The target is a polysaccharide biosynthesis/export family protein from Prosthecobacter sp., possibly just one domain of it: MAQSAEKGGGVSPDYQIREGDTVQVSVFDEPELAAGGRVRKDGTIQCPLIGSVKIQGLSQMSAARLIEAEYRKDYLVHPEVNLFISQFSVQRITILGQVQRPGSHDLQAEKNLTILQVLGLAGGPTRIANLKKVLVKRVVEGREKIFKVDVQSMASGNQTMMFYVREDDVITVPESFF

The starting design is a 65-residue minibinder: MSNYKPDEPIYLSPEEIREFIRRFEEQSEGHTPDDYTVYGMAKRALARGDKFLKTVYRRVKRYFQ

Here is the predicted structure of the unmutated complex.
């Protein structure tokens, strides 16, 4: 039984490769074709002979099958490609105001995180936090946009829509008025 | 051209692999990273006693001109 197969192999089969992930590509019996690196902003990695291959949005298995197909075109008769994510991309956000640990926080990209989960990573709100008026500053198409988020309604279950956090968001938790 | 079967892989014999290696090593300029990759594959295939080089003929073709 493969009890030690958790290195790189513990990733959900449904996980989709993102820019900034670091992947390792090996081709069975072809050490010169080994590749690796960080997935570029255009979603590609560089592979020997076949060049840039777009893998963003694919599972590890689908990406391996794509790379196999590219090698089969002109180079290999029966390519056997293994691809795994050696390091997930890190997304940074800033959390300010009435939380236990304000400042810069790194998020692992393998999960989409809600604002509730992100506040939890910051140690949760302080006793004087106003969770009804949380502000999220986000750059959308080059312009700053401020979202006013009622996190208290989300936490109590009174709201079905969740607010998902993105890289570079600045979240501010204001004080309650007395 | 009518004799060409595009879906069938092309294999190099050990003698053809040796000749490719010889010509590659004699050429002093114009090499790209891809050329060195194919060269490494050819040397390893020959060292292992493989009778066939896999279908890399497109990259190798210029060394037989």
């Amino acid at each position: 039984m493969a009890q030690s197969a958790e290195k790189g192999g513990g990733v959900s089969p449904d996980y989709q490769i993102r820019e900034g992930d670091t992947v390792q590509v090996s081709v069975f019996d072809e050490p010169e074709l080994a590749a690796g690196g960080r997935v570029r902003k255009d979603g590609t990695i560089q592979c020997p002979l076949i060049g840039s291959v777009k893998i963003q949005g694919l599972s590890q298995m689908s990406a391996a099958r794509l790379i196999e197909a590219e090698y089969r075109k002109d180079y290999l008769v029966h390519p056997e490609v293994n691809l795994f994510i050696s390091q997930f991309s890190v997304q940074r956000i800033t959390i300010l105001g009435q939380v236990q640990r304000p400042g810069s926080h790194d998020l692992q990209a393998e999960k989409n995180l809600t604002i509730l989960q992100v506040l939890g990573l910051a140690g949760g709100p302080t006793r004087i936090a106003n969770l009804k008026k949380v502000l999220v500053k986000r750059v959308v198409e080059g312009r700053e946009k401020i979202f006013k988020v009622d996190v208290q309604s989300m936490a109590s279950g009174n709201q079905t829509m969740m607010f998902y956090v993105r890289e570079d968001d600045v979240i501010t938790v204001p004080e309650s008025f007395f | 051209m009518s004799n060409y079967k595009p879906d069938e892989p092309i294999y190099l014999s050990p003698e053809e692999i040796r000749e490719f290696i010889r010509r590659f090593e004699e050429q002093s300029e114009g090499h790209t990273p891809d050329d060195y990759t194919v060269y490494g594959m050819a040397k390893r295939a020959l060292a292992r006693g493989d009778k066939f080089l896999k279908t890399v003929y497109r990259r190798v073709k210029r060394y037989f001109q």

The binder's second helix lies across the target's Leu49 and an acidic stretch running from Asp29 to Leu33. Its second strand and third helix meet the target's Asp74 and Tyr75, while its first strand rests on the target's Val77. Every structure here is computed, and every change in binding is a prediction rather than a measurement. Each design is built from the current lead, initially the starting design, and compared with it.

The first design combines Tyr11Phe, Asp34Trp, Gly40Tyr and Val56Tyr. On the target, Tyr11 rests on Val77, Asp34 packs against Leu49 and hydrogen-bonds to its backbone, Gly40 grazes Glu32, and Val56 sits on Tyr75. The modelled interaction gets much weaker, and no reliable pose emerges. Three large aromatic rings may crowd the interface, though no single mutation can be blamed.

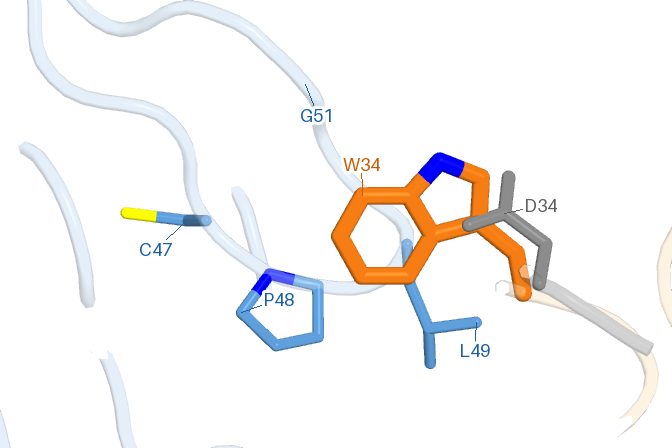
Asp34Trp laid onto the earlier pose near the target's Pro48 and Leu49, with the old side chain gray, the new one orange and target residues blue. Each close-up shows one of several predicted models, with close polar atoms joined by dashes; some don't hold up in repeat predictions, and the text doesn't count them.

Next come Arg44Gln and Val56Ile. Arg44, on the second helix, forms salt bridges with the target's Glu30 and Glu32 and leans on Pro31, while Val56 touches the target's Tyr75. The pair is expected to hurt, and the binder's placement becomes uncertain. Neutral glutamine cannot form those salt bridges, but the bulkier isoleucine could also contribute.

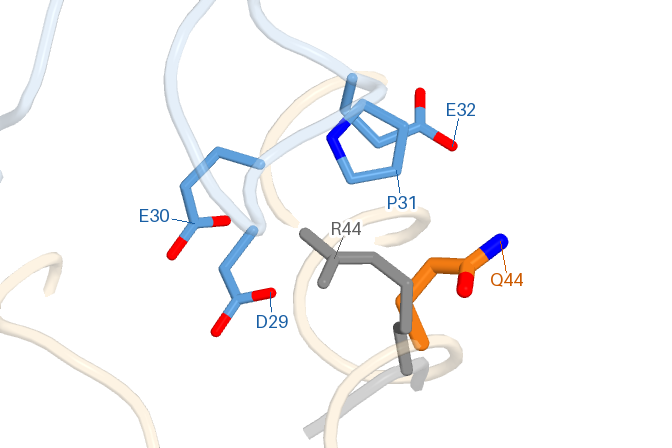
Arg44Gln beside the target's Asp29, Glu30, Pro31 and Glu32.

Asp34Ala and Arg48Ser shorten two side chains on the same helix, one bonded to the backbone of the target's Leu49 and the other just reaching its Asp29. This is predicted to be harmful, with no dependable pose. Losing a hydrogen-bonding group and a positive charge near an acidic patch could each matter.

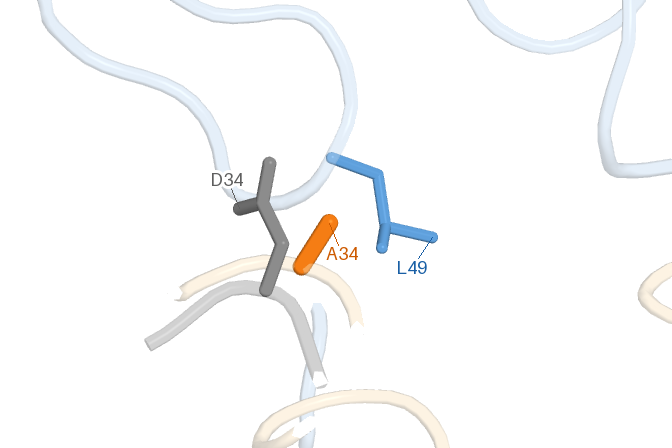
Asp34Ala next to the target's Leu49.

Another design joins Asp34Ser, Met41Ala, Arg48Leu and Arg58Ser. Asp34 and Arg48 meet the target as just described, Met41 packs against the target's Leu33, and Arg58 pairs with its Asp74. These mutations are expected to hurt badly, and the model cannot settle on a placement. Removing nonpolar packing and charge pairing together probably leaves too little to hold the binder.

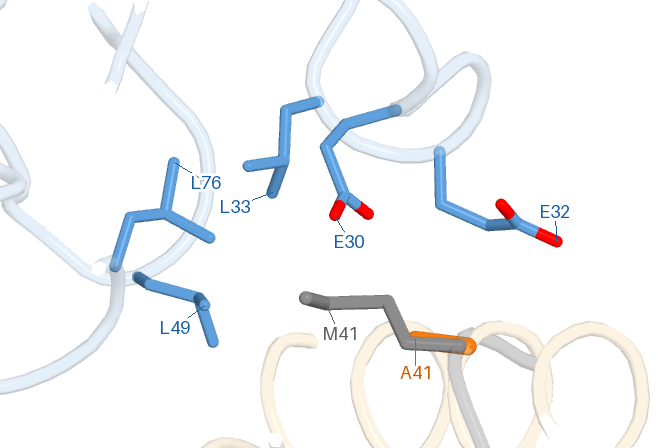
Met41Ala laid onto the earlier pose, among target residues including Leu33, Leu49 and Leu76.

Thr37Ser and Arg58Tyr alter a threonine nestled against the target's Glu32 and Leu49, along with the arginine paired with its Asp74. The modelled interaction weakens sharply and the pose is unresolved. Serine lacks threonine's methyl group and tyrosine lacks arginine's charge, and either loss might be responsible.

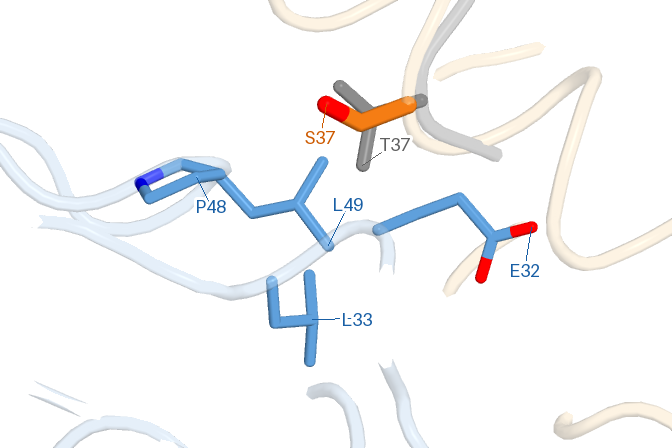
Thr37Ser by the target's Glu32, Leu33, Pro48 and Leu49.

Phe52Glu, in a binder loop, and Tyr57Trp, in the third helix, replace residues with no consistent target contact. Together they are predicted to be very helpful, and this design becomes the current lead. Neither new side chain steadily touches the target, but the strand between them engages differently. Lys54 now hydrogen-bonds to the backbone of the target's Arg72 and lies against Tyr75, while Val56 gains contact with the target's Asp74 and Thr55 loses its bond to that residue's backbone. The effect seems indirect, perhaps arising from how the strand is held.

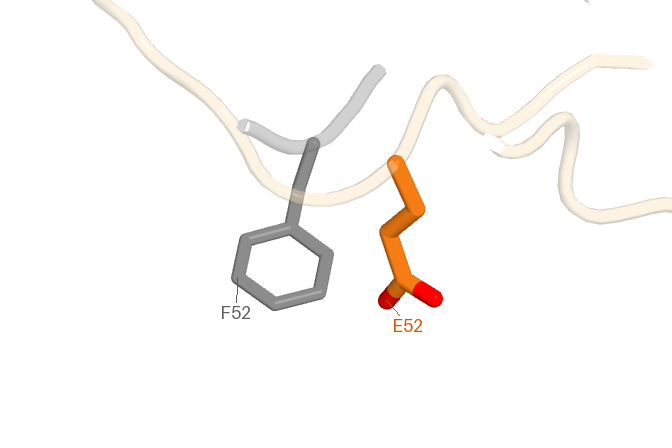
Phe52Glu, with no target residue close enough to be drawn.

On this background come Asp34Thr and Arg44Lys. Asp34 still bonds to the backbone of the target's Leu49, and Arg44 lies on its Pro31 and pairs with Glu32. Binding is predicted to suffer greatly, and no trustworthy pose remains. Lysine keeps the charge, so the cause may be the loss of arginine's shape, the branched threonine at 34, or both.

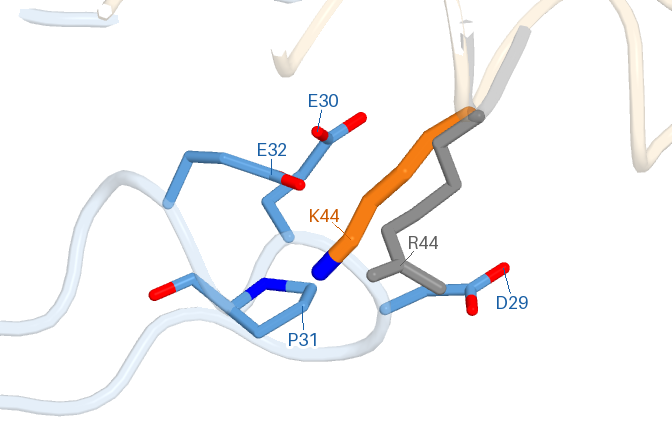
Arg44Lys laid onto the earlier pose beside the target's Asp29 to Glu32.

The following design carries Pro9Val, Thr37Ile, Gly40Lys and Val56Pro. On the target, Pro9 now only brushes Lys73 and Asp74, Thr37 contacts Glu32 and Leu49, Gly40 skims Glu32, and Val56 covers Asp74 and Tyr75. The modelled interaction gets stronger, and all four mutations pass into the current lead. Val9 settles against the target's Asp74, Ile37 against Leu49 and Lys40 against Glu32. Pro56 keeps valine's partners, while Arg59 loses some packing on the target's Leu49. Isoleucine suits a leucine neighbor and lysine an acidic one, though the credit cannot be divided.

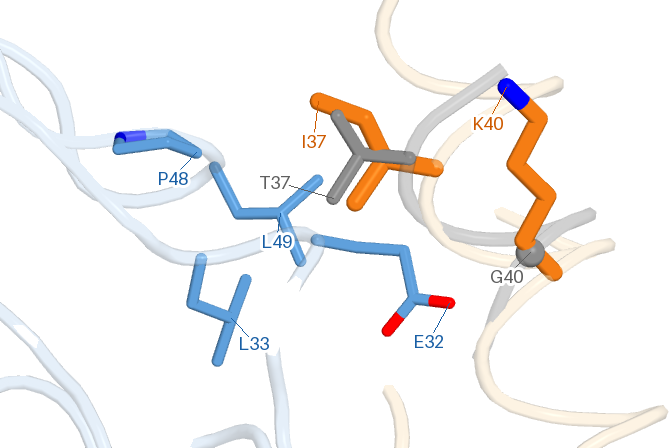
Thr37Ile and Gly40Lys with the target's Glu32, Leu33, Pro48 and Leu49.

Met41Val and Arg59Val follow. Met41 rests on the target's Leu33, while Arg59 lies along its Tyr75 and hydrogen-bonds to both that residue and the Leu49 backbone. The combination is expected to hurt. Val41 only grazes the target's Glu30 and Leu33, and Val59 hardly reaches Tyr75, although the binder's Val38 picks up contact with that tyrosine. Valine is probably too short for these sites, and its side chain cannot hydrogen-bond.

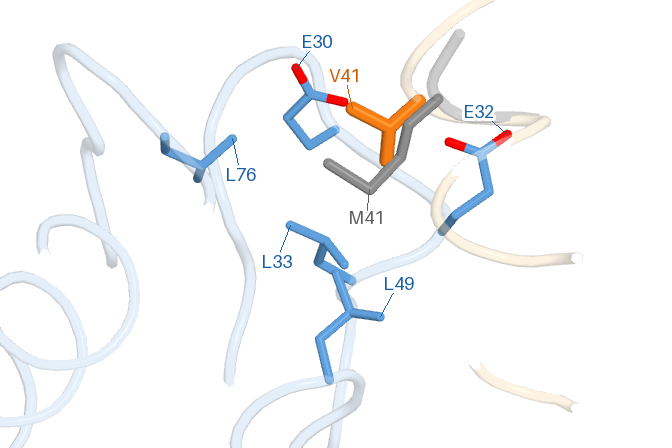
Met41Val among the target's Glu30, Glu32, Leu33, Leu49 and Leu76.

Val9Tyr, Glu52Ile, Lys54Asn and Thr55Arg arrive together. On the target, Val9 touches Asp74, Glu52 skims Val77, and Thr55 lightly meets Asp74 and Tyr75. Lys54 packs on those last two and bonds to the Arg72 backbone. The set is predicted to be very harmful, leaving no credible pose. Asparagine may lack lysine's reach, and the larger residues at 9 and 55 may not fit.

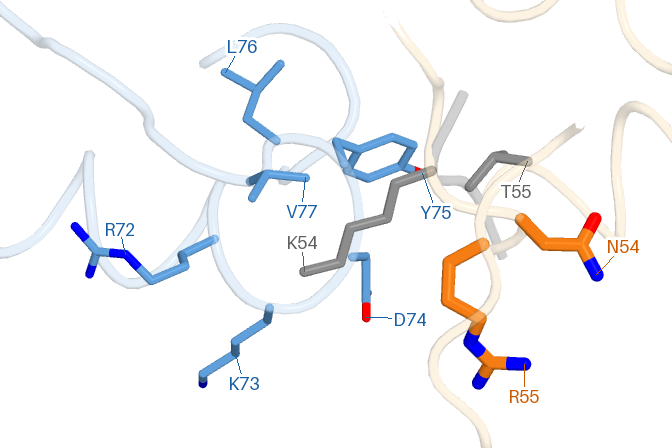
Lys54Asn and Thr55Arg laid onto the earlier pose beside the target's Arg72 to Val77.

Ile37Thr and Glu52Phe restore two starting residues, replacing an isoleucine on the target's Leu49 and a glutamate at the edge of its Val77. This is predicted to be harmless but no real gain, so the current lead stays. Thr37 still meets the target's Leu49, Phe52 packs on Val77, and the binder's Asp34 regains its bond to the Leu49 backbone. Unless their effects cancel, neither Ile37 nor Glu52 is essential, which hints that Trp57 mattered in the earlier gain.

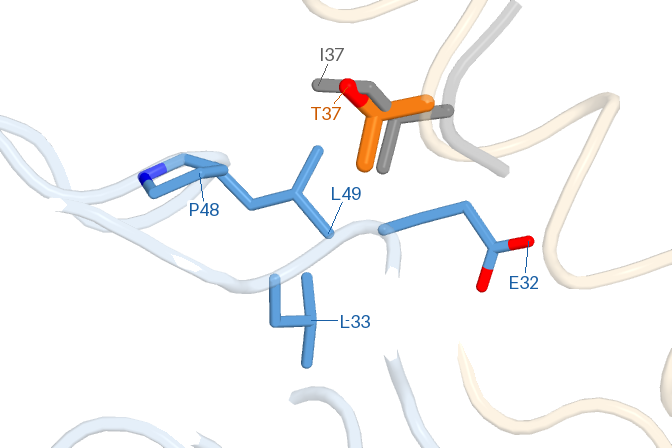
Ile37Thr near the target's Glu32, Leu33, Pro48 and Leu49.

Lys54Glu and Pro56Arg both alter the second strand, where the two old residues lie against the target's Asp74 and Tyr75 and the lysine bonds to its Arg72 backbone. The modelled interaction becomes far weaker. Glu54 merely brushes the target's Val77, Arg56 keeps only Asp74, and the binder's Arg48 loses its packing on Asp29. Glutamate cannot donate lysine's hydrogen bond and may be repelled by the target's Asp74, and both positions lose their hold on Tyr75.

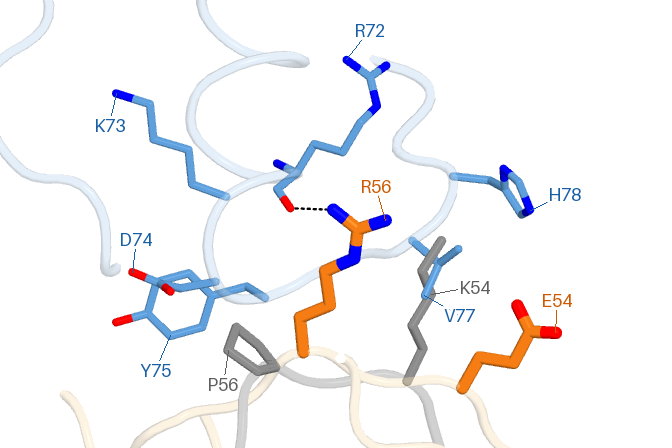
Lys54Glu and Pro56Arg, with the old binder laid onto the new pose, near target residues including Arg72, Asp74, Tyr75 and Val77.

Arg44Val and Arg48Gln change the side facing the acidic stretch. Arg44 contacts the target's Pro31 and Glu32, and Arg48 by now forms salt bridges with Asp29 and Glu30 and bonds to the Asp29 backbone. The mutations are expected to hurt. Val44 barely reaches the target's Asp29 and Glu32, and Gln48 only skims Asp29. Removing both charges probably leaves these carboxylates without good partners.

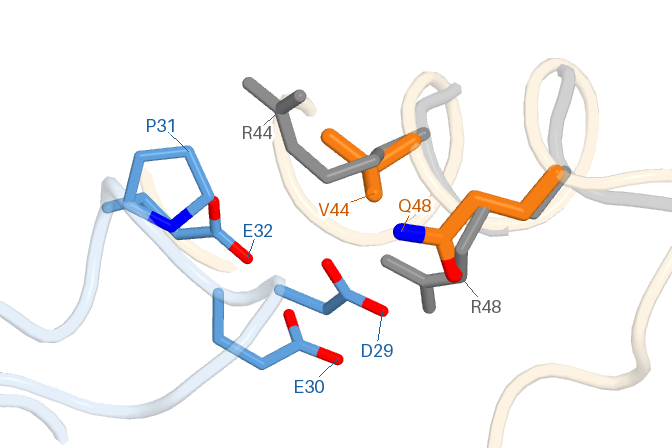
Arg44Val and Arg48Gln facing the target's Asp29, Glu30, Pro31 and Glu32.

Then come Ile37Leu, Lys40Arg, Lys54Leu and Arg58His. On the target, Ile37 touches Leu49, Lys40 touches Glu32, Lys54 engages Arg72, Asp74 and Tyr75, and Arg58 now just grazes Tyr75. The modelled interaction gets much weaker, with no convincing pose. Leucine at 54 cannot make lysine's hydrogen bond, a plausible cause, although the other mutations may share the blame.

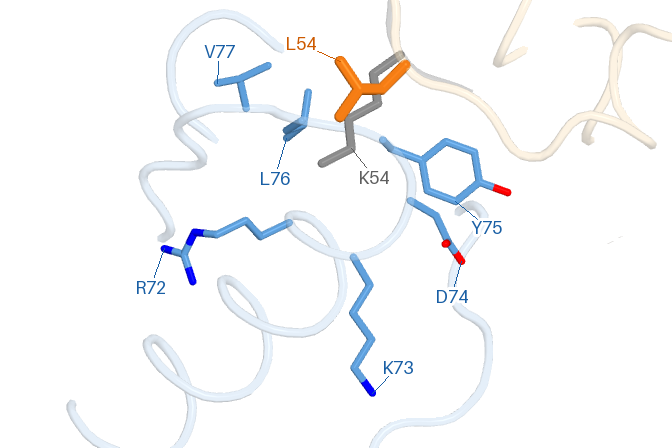
Lys54Leu alongside the target's Arg72 to Val77.

Val38Phe and Arg44Ile replace a valine resting on the target's Leu49 and the arginine on its Pro31 and Glu32. The pair is predicted to be harmless, with little change either way, and is not carried forward. Phe38 spans the target's Leu49 and Tyr75, and Ile44 keeps Pro31 without the salt bridge. Asp34, Ile37 and Met41 gain contacts, while Arg48 and Arg59 lose some. Extra packing may offset the lost charge, so Arg44 is replaceable in at least this setting.

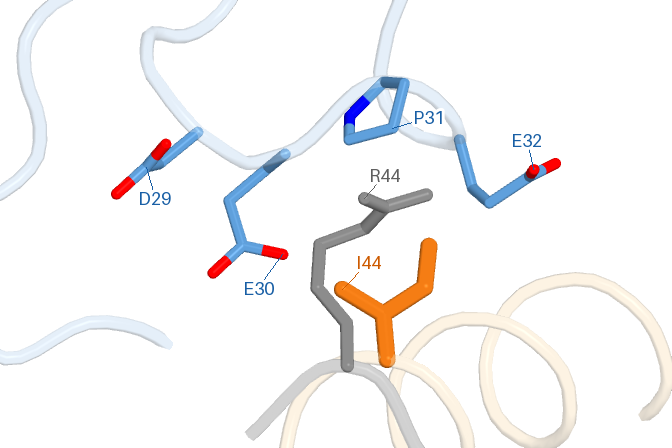
Arg44Ile beside the target's Asp29, Glu30, Pro31 and Glu32.

Val9Leu, Ile37Thr, Met41Arg and Arg44Tyr change residues that meet, respectively, the target's Asp74, Leu49, Leu33, and Pro31 with Glu32. They are expected to hurt considerably, and the binder has no well-defined placement. Since Thr37 was tolerated before, suspicion falls on the others, especially a charged arginine where methionine faced a leucine.

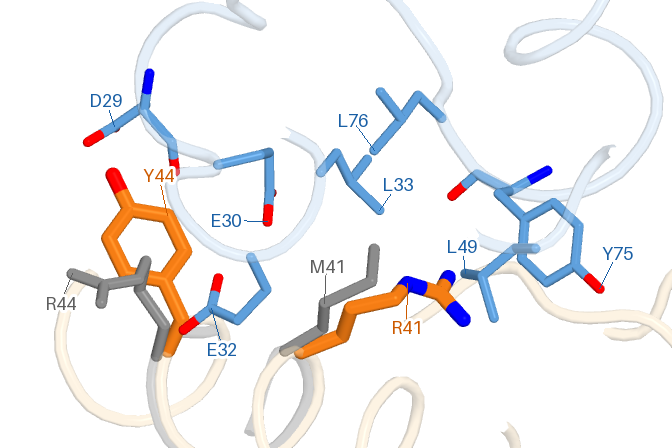
Met41Arg and Arg44Tyr laid onto the earlier pose, near target residues including Glu30, Glu32, Leu33 and Leu49.

The best design overall carries Pro9Val, Thr37Ile, Gly40Lys, Phe52Glu, Val56Pro and Tyr57Trp. It has a confidently modelled interface and is predicted to bind far better than the start. Its sequence is: MSNYKPDEVIYLSPEEIREFIRRFEEQSEGHTPDDYIVYKMAKRALARGDKELKTPWRRVKRYFQ

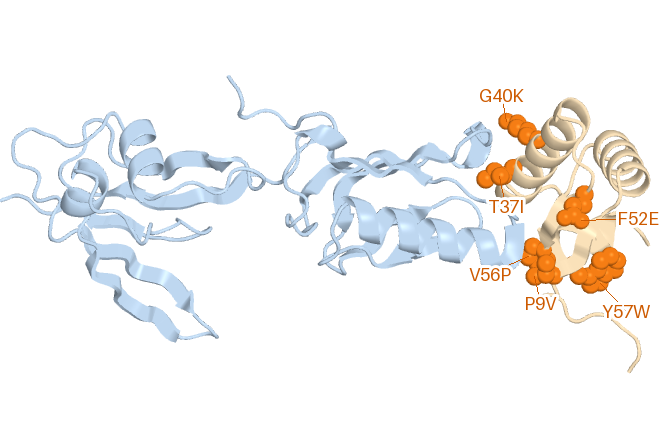
The final complex, with the target pale blue, the binder pale orange and side chains that differ from the start as orange spheres.

Because mutations always came in groups, the lessons for individual positions are inferences. Against the target's Leu33 and Leu49, the predictions favor mostly nonpolar packing: methionine at binder position 41, isoleucine or threonine at 37, and valine at 38, or phenylalanine when paired with Ile44. Nearby, they favor keeping Asp34, since every design that replaced it fared worse. Facing the target's Asp29, Glu30 and Glu32, they favor long, positive side chains in Lys40, Arg44 and Arg48, though added packing may substitute for the charge at 44.

Around the target's Asp74 and Tyr75, the predictions favor Lys54 and Arg59, which both pack and donate hydrogen bonds, with compact residues at 9 and 56. Trp57 is worth keeping despite its lack of steady target contact. They disfavor shortening or charging Met41, replacing Lys54, enlarging position 56, and stripping both arginines from the side that faces the acidic stretch.